Edits to a nanobody directed at a Bacillota ASCH domain-containing protein

Target, an ASCH domain-containing protein from Bacillota: MDGLIIKEKWLRLILSGLKSWEIRGSRTKKRGTIYLIQSGSSHIMGQVDIVDCIELTKERYEKNRGKHCIEAGWESLPYSAPYAWVLENCVQYQKPIPYKHPQGAVIWVKGIAREREVEQHEV

Starting nanobody, numbered sequentially along the chain: EVQLVESGGGLVQPGGSLRLSCAASDYNFSNYKMGWYRQAPGKGREFVAAIAFNGDTFYADSVKGRFTISRDNSKNTVYLQMNSLRAEDTAVYYCAAGDYRRPSFEYWGQGTQVTVSS

Predicted complex (target, then binder):
Amino acid sequence: MDGLIIKEKWLRLILSGLKSWEIRGSRTKKRGTIYLIQSGSSHIMGQVDIVDCIELTKERYEKNRGKHCIEAGWESLPYSAPYAWVLENCVQYQKPIPYKHPQGAVIWVKGIAREREVEQHEV
Amino acid sequence: EVQLVESGGGLVQPGGSLRLSCAASDYNFSNYKMGWYRQAPGKGREFVAAIAFNGDTFYADSVKGRFTISRDNSKNTVYLQMNSLRAEDTAVYYCAAGDYRRPSFEYWGQGTQVTVSS
Repeated sequence: MDGLIIKEKWLRLILSGLKSWEIRGSRTKKRGTIYLIQSGSSHIMGQVDIVDCIELTKERYEKNRGKHCIEAGWESLPYSAPYAWVLENCVQYQKPIPYKHPQGAVIWVKGIAREREVEQHEV
Repeated sequence: EVQLVESGGGLVQPGGSLRLSCAASDYNFSNYKMGWYRQAPGKGREFVAAIAFNGDTFYADSVKGRFTISRDNSKNTVYLQMNSLRAEDTAVYYCAAGDYRRPSFEYWGQGTQVTVSS
């Protein structure tokens, strides 16, 4: 299962159920459950479902601040064509799960092998 | 269904304080995320603060250090303590609630007016 790398500020909002729109500079066709990884932690903090992807306009961005939870204005976004990745069913793990972070991964970690799985294979 | 009733709004001078309350009518309150949003005239509704079912909090950058959200699950109530109020805090403040597993707040109060003027 793939993991999305997110900075702590936004990750907390997603895992608490408060932020349902993750704003990105590109469309995604990914759907279903993904892991959520705190940037720089080498730990999986939880999971969420991607259920839709919406191209944003200024009007959609401003009307949906309660979903994306970004204070900054539309004009300050670092994207020429921003998208909302629509999230549902957040789950915060009681204990963060370690994983081996691939060198150079900054957005996605593909095919995550969890520490528990490695331990089982050695028995 | 869930009913939310805000109170505590009013007129206050810049630098003053107000405490907003939001009473919820649902026995399932402890499983809800709760939030405060505000809407100034001619503007969209803006996130202010939220408190998750587990007590974690988050604040808009514009209110950090001045506003404190809290909850009392025994009273089915969420609070917003607003200190060091500024003219730009003038708005109708809305309480919001939703199941923590759902992506959005599903239930909204009718709002309470906060006016900060000299």

All structures and effects described here are model predictions, and none has been measured experimentally.

Mutant 1. The nanobody edits are F to N at position 58 in CDR2, and R to M at 102 and F to I at 105 in CDR3. F58 grazes target L13 and L18, R102 grazes target G17, and F105 rests against L18. With these edits, the predicted complex seems much more loosely bound than the starting one, which remains the working design. No reliable pose emerges. Removing aromatic rings near L18 may cost hydrophobic cover, though the edits cannot be judged separately.

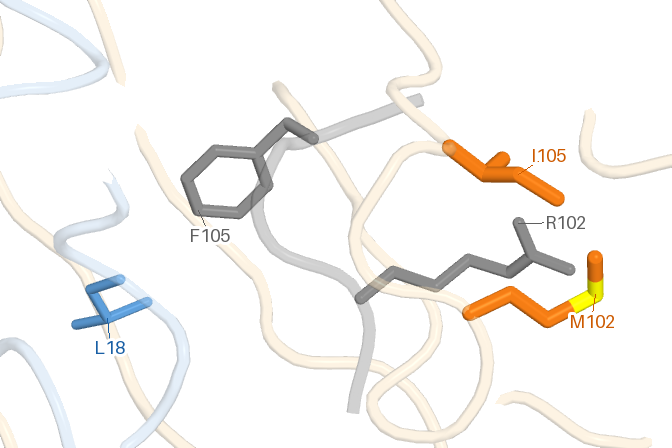
R102M and F105I near target L18, overlaid on the earlier design's pose, with old side chains gray, new ones orange and target residues blue. Dashes in these pictures mark polar contacts in a single prediction; the discussion ignores those that don't recur across predictions.

Mutant 2. The edits are D to H at position 56, R to A at 101 and P to T at 103. D56 lies at the edge of target R12, while R101 hydrogen-bonds backbone to backbone with target N89. P103 meets target E88 and bonds through its backbone to target S20. From what the model says, the combination likely diminishes binding, and it is dropped. The binder cannot be placed with confidence. Backbone bonds need no particular side chain, so altered CDR3 shape is one possible cause.

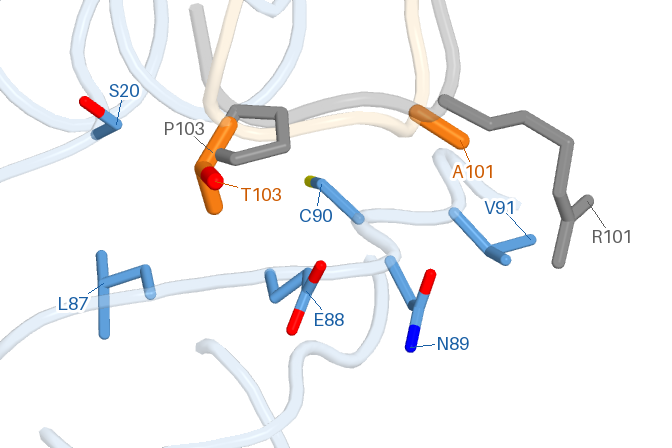
P103T and R101A with target S20 and L87 to V91.

Mutant 3. Within CDR3, Y changes to V at position 100, R to L at 101 and F to Y at 105. Y100 brushes target S16, G17 and C90, R101 bonds to target N89, and F105 leans on target L18. This variant is thought to leave the binder less able to bind, and it is set aside. Its pose is uncertain, so the loss cannot be traced to any one edit.

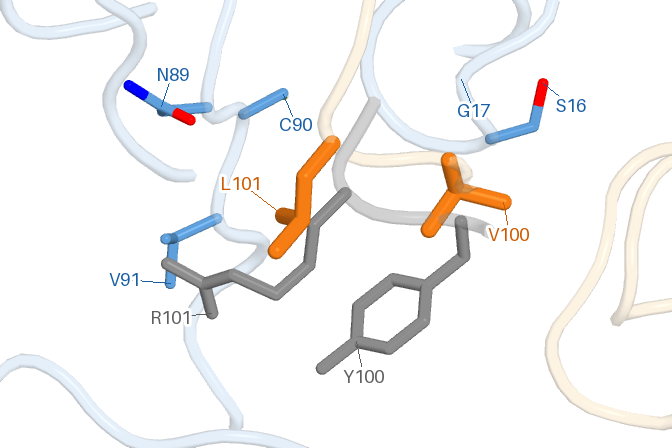
R101L and Y100V with target S16, G17 and N89 to V91.

Mutant 4. The edits are D to S at position 56, near target R12, and R to M at 101, whose backbone pairs with target N89. The likely effect is that binding gets weaker, so the working design stands. No dependable pose is found. Methionine keeps much of arginine's length but not its charge, and serine removes an acid near a target arginine, so lost electrostatic attraction may contribute.

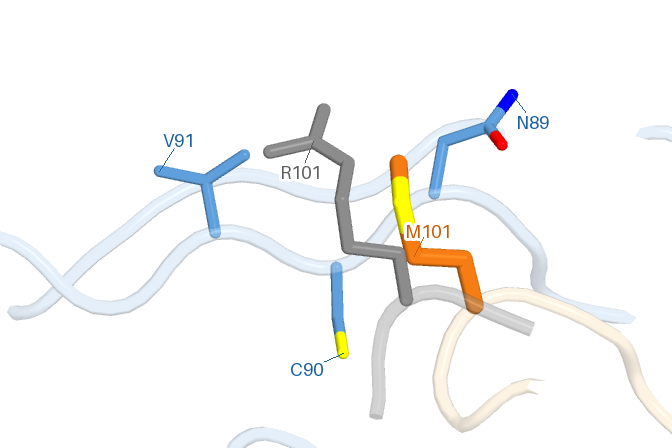
R101M with target N89, C90 and V91.

Mutant 5. N changes to Y at position 54, T to P at 57 and R to K at 101. N54 just reaches target Q92, T57 has no lasting contact, and R101 bonds to target N89. If these edits are engineered into the binder, the target is expected to find it a much looser partner, and they are not kept. The model settles on no pose. Lysine preserves the charge, making the bulky tyrosine or the backbone-restricting proline in CDR2 the likelier cause.

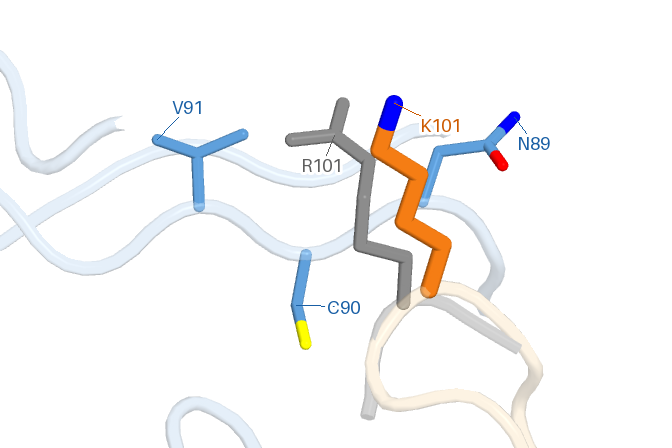
R101K with target N89, C90 and V91.

Mutant 6. The edits are N to F at position 54, Y to R at 100 and S to E at 104. The old residues make only light contacts: N54 with target Q92, Y100 with target S16, G17 and C90, and S104 with target K67. With these edits, the modelled complex seems far more loosely bound, and the mutant is discarded. Its placement is unresolved. A large ring at 54 again accompanies a large loss, but the new CDR3 charges could equally be responsible.

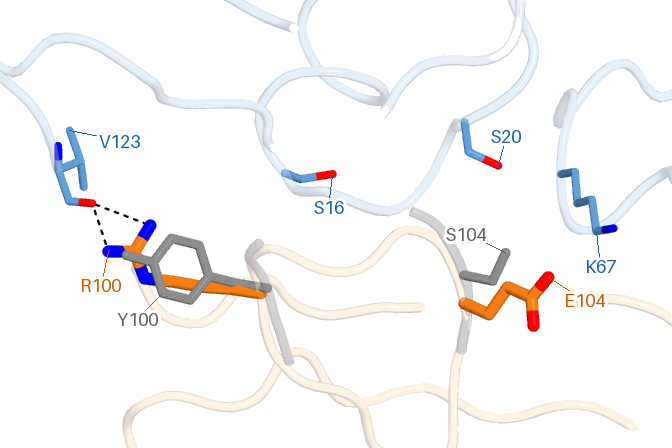
Y100R and S104E with target S16, S20, K67 and V123.

Mutant 7. A changes to G at position 50, R to Q at 101 and S to R at 104. A50 sits against target L18, R101 bonds to target N89, and S104 skims target K67. From what the model says, these edits likely diminish binding, and none is retained. There is no trustworthy pose. Glycine removes the methyl group facing L18, and arginine brings a like charge near K67, either of which could be unfavorable.

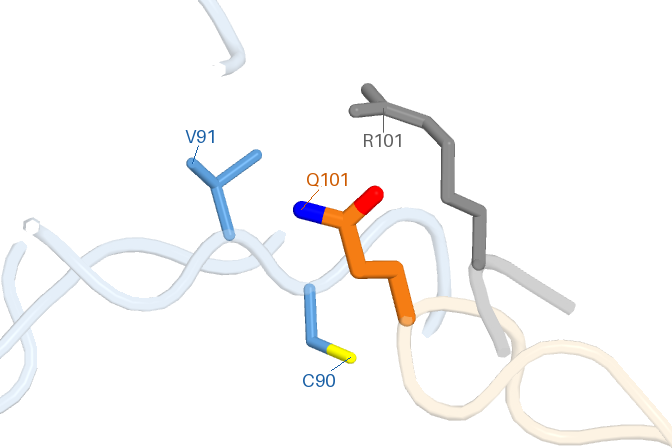
R101Q with target C90 and V91.

Mutant 8. The edits are D to N at position 99, which has no steady target contact, and F to L at 105, which rests on target L18. This variant is thought to leave the binder far less able to bind, and it is dropped. No pose is well supported. As in mutant 1, an aliphatic residue may substitute poorly for the ring at 105, although D99 might instead be needed to shape CDR3.

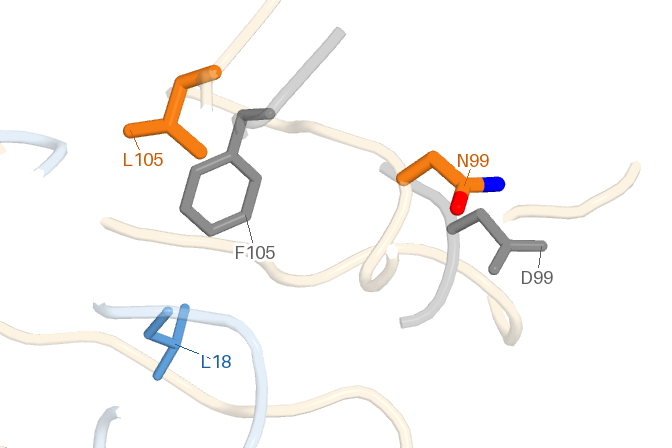
F105L and D99N near target L18.

Mutant 9. The single edit is F to Y at position 105, where the ring lies against target L18. The likely effect is that binding gets much stronger, and this becomes the working design. Y105 only grazes L18, while binder P103 gains contact with target V86. These contacts hardly explain so large a gain, though the added hydroxyl may help CDR3 settle differently. The predicted loss in mutant 3, which shares this edit, probably arises from its changes at 100 and 101.

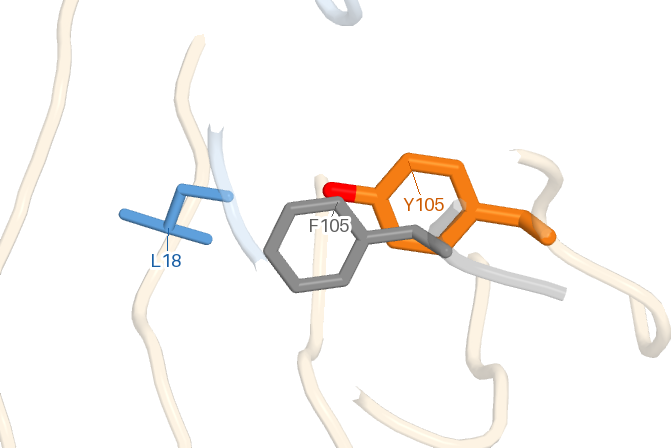
F105Y with target L18.

Mutant 10. The edits are S to R at position 30 in CDR1, without lasting target contact, and R to K at 101, which now both bonds to and lies against target N89. If both are engineered into the binder, the target is predicted to find it a tighter partner, and both join the working design. K101 keeps the N89 contacts, R30 makes no steady contact, and binder S104 gains a hydrogen bond to target K67. The benefit may be indirect and cannot be assigned to either edit.

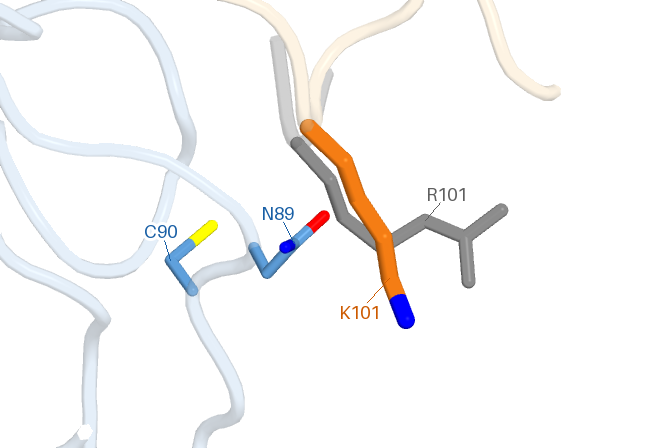
R101K with target N89 and C90.

Mutant 11. In CDR2, I changes to F at position 51 and F to I at 53. I51 brushes target L18, and F53 covers target S16. With this exchange, the predicted complex seems much more loosely bound, so the working design stands. The pose becomes uncertain. Position 51 usually points into a nanobody's core, where a ring could distort CDR2, and isoleucine at 53 offers S16 no flat face.

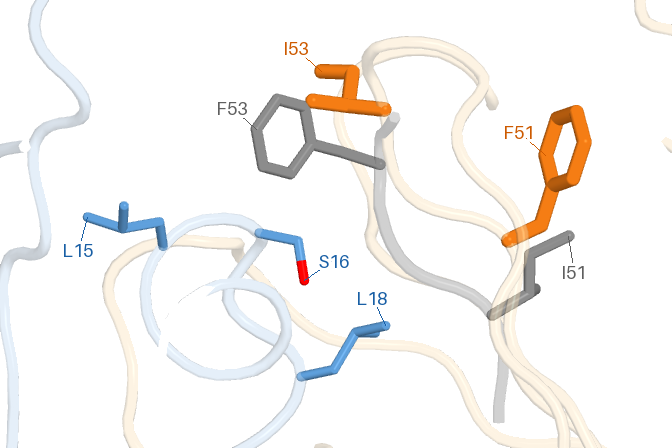
F53I and I51F with target L15, S16 and L18.

Mutant 12. The edits are D to T at position 56, P to G at 103 and S to Y at 104. In the working design, D56 touches target S16 and forms a salt bridge with target R12. P103 bonds to target S20 and meets V86 and E88, while S104 bonds to target K67. From what the model says, the set likely enhances binding, and it is carried forward. T56 keeps only the S16 contact, G103 keeps only the S20 bond, and Y104 grazes E88. Elsewhere, binder K33 and A50 gain packing against target L18, as does binder F58 against target R65. Closer seating around L18 may outweigh the lost polar contacts.

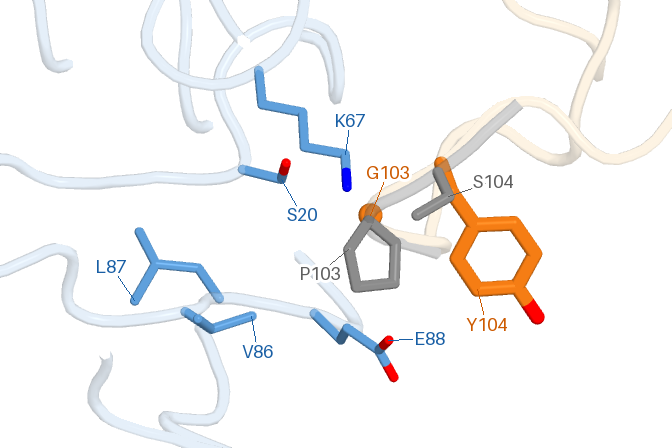
P103G and S104Y with target S20, K67 and V86 to E88.

Mutant 13. A changes to K at position 50, A to Y at 52 and F to P at 58. Both alanines touch target L18, A52 also meets target S16, and F58 spans target R65, C69, I70 and E71. This variant is thought to leave the binder much less able to bind, and it is discarded. No convincing pose remains. Large residues probably crowd L18, while proline removes a broad contact and may disrupt its own strand.

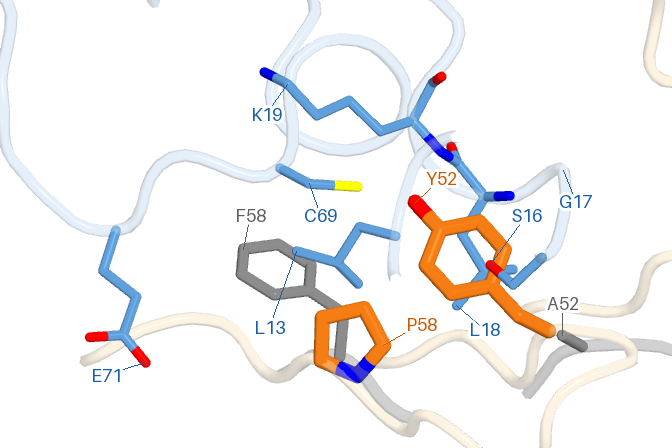
F58P and A52Y, overlaid on the earlier design's pose, with target L13, S16 to K19, C69 and E71.

Mutant 14. The edits are I to L at position 51, A to V at 52 and T to K at 57. All the old residues lie near target L18, with A52 also against target S16 and T57 grazing target L13. The likely effect is that binding gets much weaker, and the edits are dropped. The binder's position is again unresolved. Even valine may be too large at 52, though a long charged lysine beside the target's leucines is also suspect.

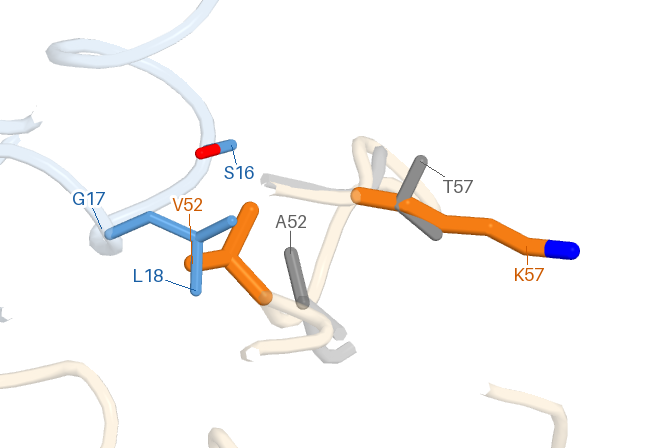
A52V and T57K, overlaid on the earlier design's pose, with target S16, G17 and L18.

Mutant 15. The single edit is F to M at position 58, whose ring lies across target R65 and C69 to E71. If it is engineered into the binder, the target is expected to find a looser partner, so F58 stays. M58 retains only the C69 contact, and binder K64 loses its packing against target E71. A narrow, flexible chain apparently cannot cover this patch as a ring does.

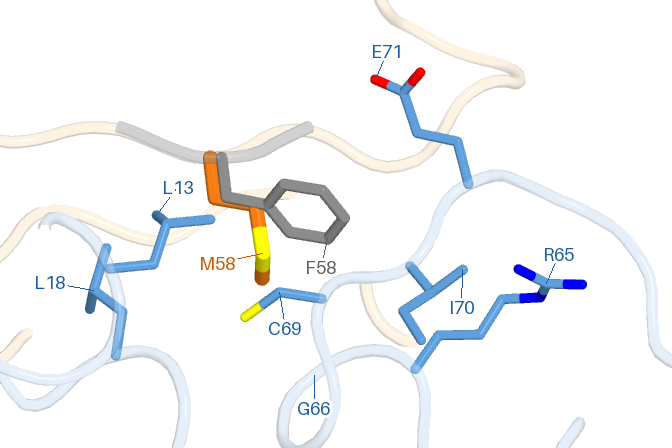
F58M with target L13, L18, R65, G66 and C69 to E71.

Mutant 16. The single edit is F to Y at position 53, which rests on target S16. With this edit, the modelled complex seems about as tightly bound, and the working design keeps F53. Y53 makes the same contact, suggesting that the ring does the work and the hydroxyl adds little.

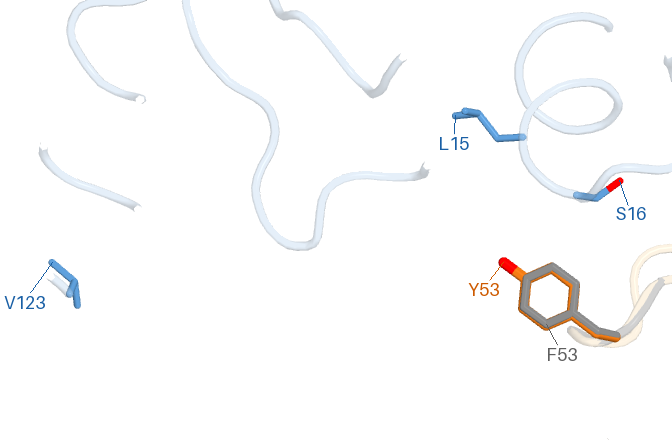
F53Y with target L15, S16 and V123.

Mutant 17. The edits are A to F at position 52, against target S16 and L18, and G to I at 103, whose backbone bonds to target S20. From what the model says, the pair likely diminishes binding greatly, and it is not kept. No reliable pose results. Bulk at 52 may obstruct close approach, and a β-branched residue at 103, as in mutant 2, may hinder the backbone shape needed to reach S20.

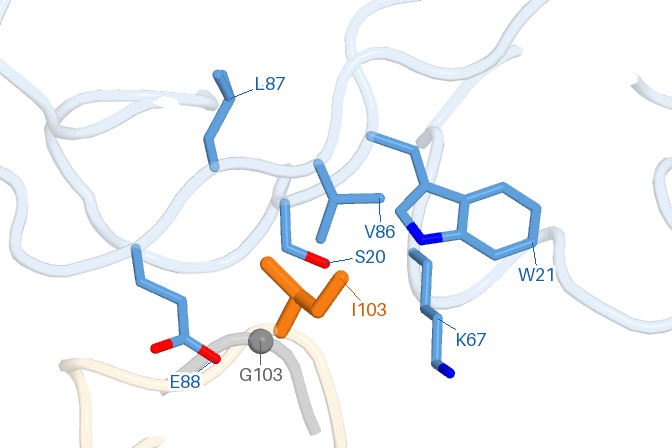
G103I, overlaid on the earlier design's pose, with target S20, W21, K67 and V86 to E88.

Mutant 18. Two starting residues return: T to D at position 56, which touches target S16, and K to R at 101, which engages target N89. This variant is thought to leave the binder less able to bind, so T56 and K101 stay. D56 regains the salt bridge to target R12, and R101 keeps the N89 contacts. However, binder K33 and A50 lose their packing with target L18, and binder K64 loses its packing with target E71. The salt bridge apparently does not compensate, although the edits are not separated.

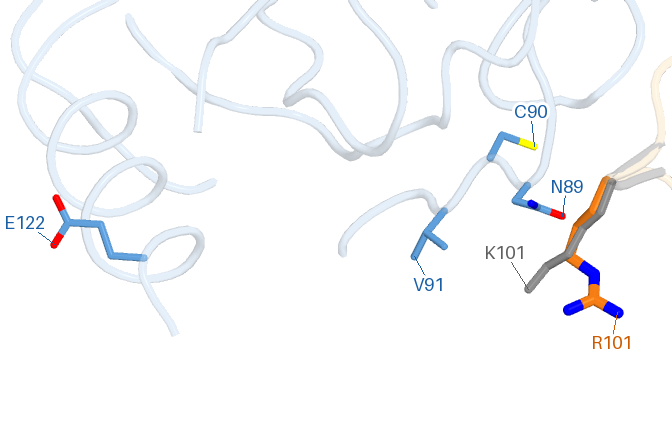
K101R with target N89 to V91 and E122.

The best design is mutant 12, which carries S30R, D56T, R101K, P103G, S104Y and F105Y. It has a confidently modelled interface and is predicted to bind far better than the starting nanobody.

Final sequence: EVQLVESGGGLVQPGGSLRLSCAASDYNFRNYKMGWYRQAPGKGREFVAAIAFNGTTFYADSVKGRFTISRDNSKNTVYLQMNSLRAEDTAVYYCAAGDYKRGYYEYWGQGTQVTVSS

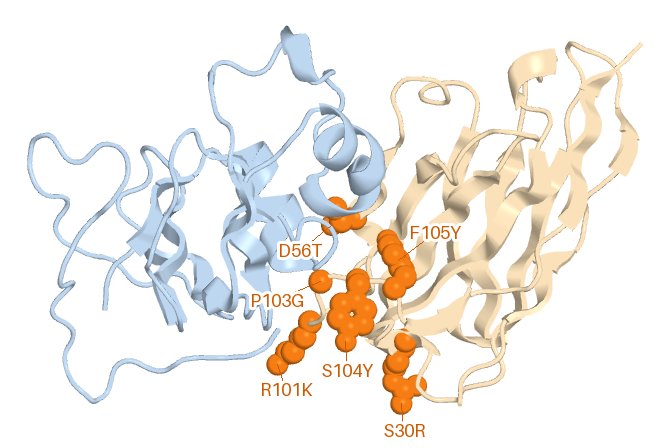
The final complex, with the target pale blue, the binder pale orange and side chains that differ from the start as orange spheres.

The predictions favor a binder that fits closely around target S16 to L18. Small side chains at binder positions 50 and 52 accommodate L18, while K33 lies against it and bonds to the target G17 backbone. Target S16 is covered by T56 and an aromatic residue at 53, either F or Y. A second patch, target R65 to E71, favors the broad ring of F58, supported by framework F47 against R65 and G66 and by a salt bridge from K64 to E71. Binder D61 remains near the like-charged E71, and no mutant tests that position.

In CDR3, the predictions favor preserving the backbone bonds from position 101 to target N89 and from 103 to target S20, with Y100 against target C90. The best design uses lysine at 101 and glycine at 103, although neither is tested alone. Tyrosine at 105 gives the clearest predicted gain from a single edit, despite little direct contact.

The predictions disfavor losing the ring at 58. Less certainly, because the evidence comes from combined edits, they also disfavor larger residues at 50 and 52, large rings at 54, proline at 57 or 58, uncharged residues at 101, β-branched residues at 103 and aliphatic residues at 105. Close packing around target L18 appears to be worth more than a salt bridge to target R12.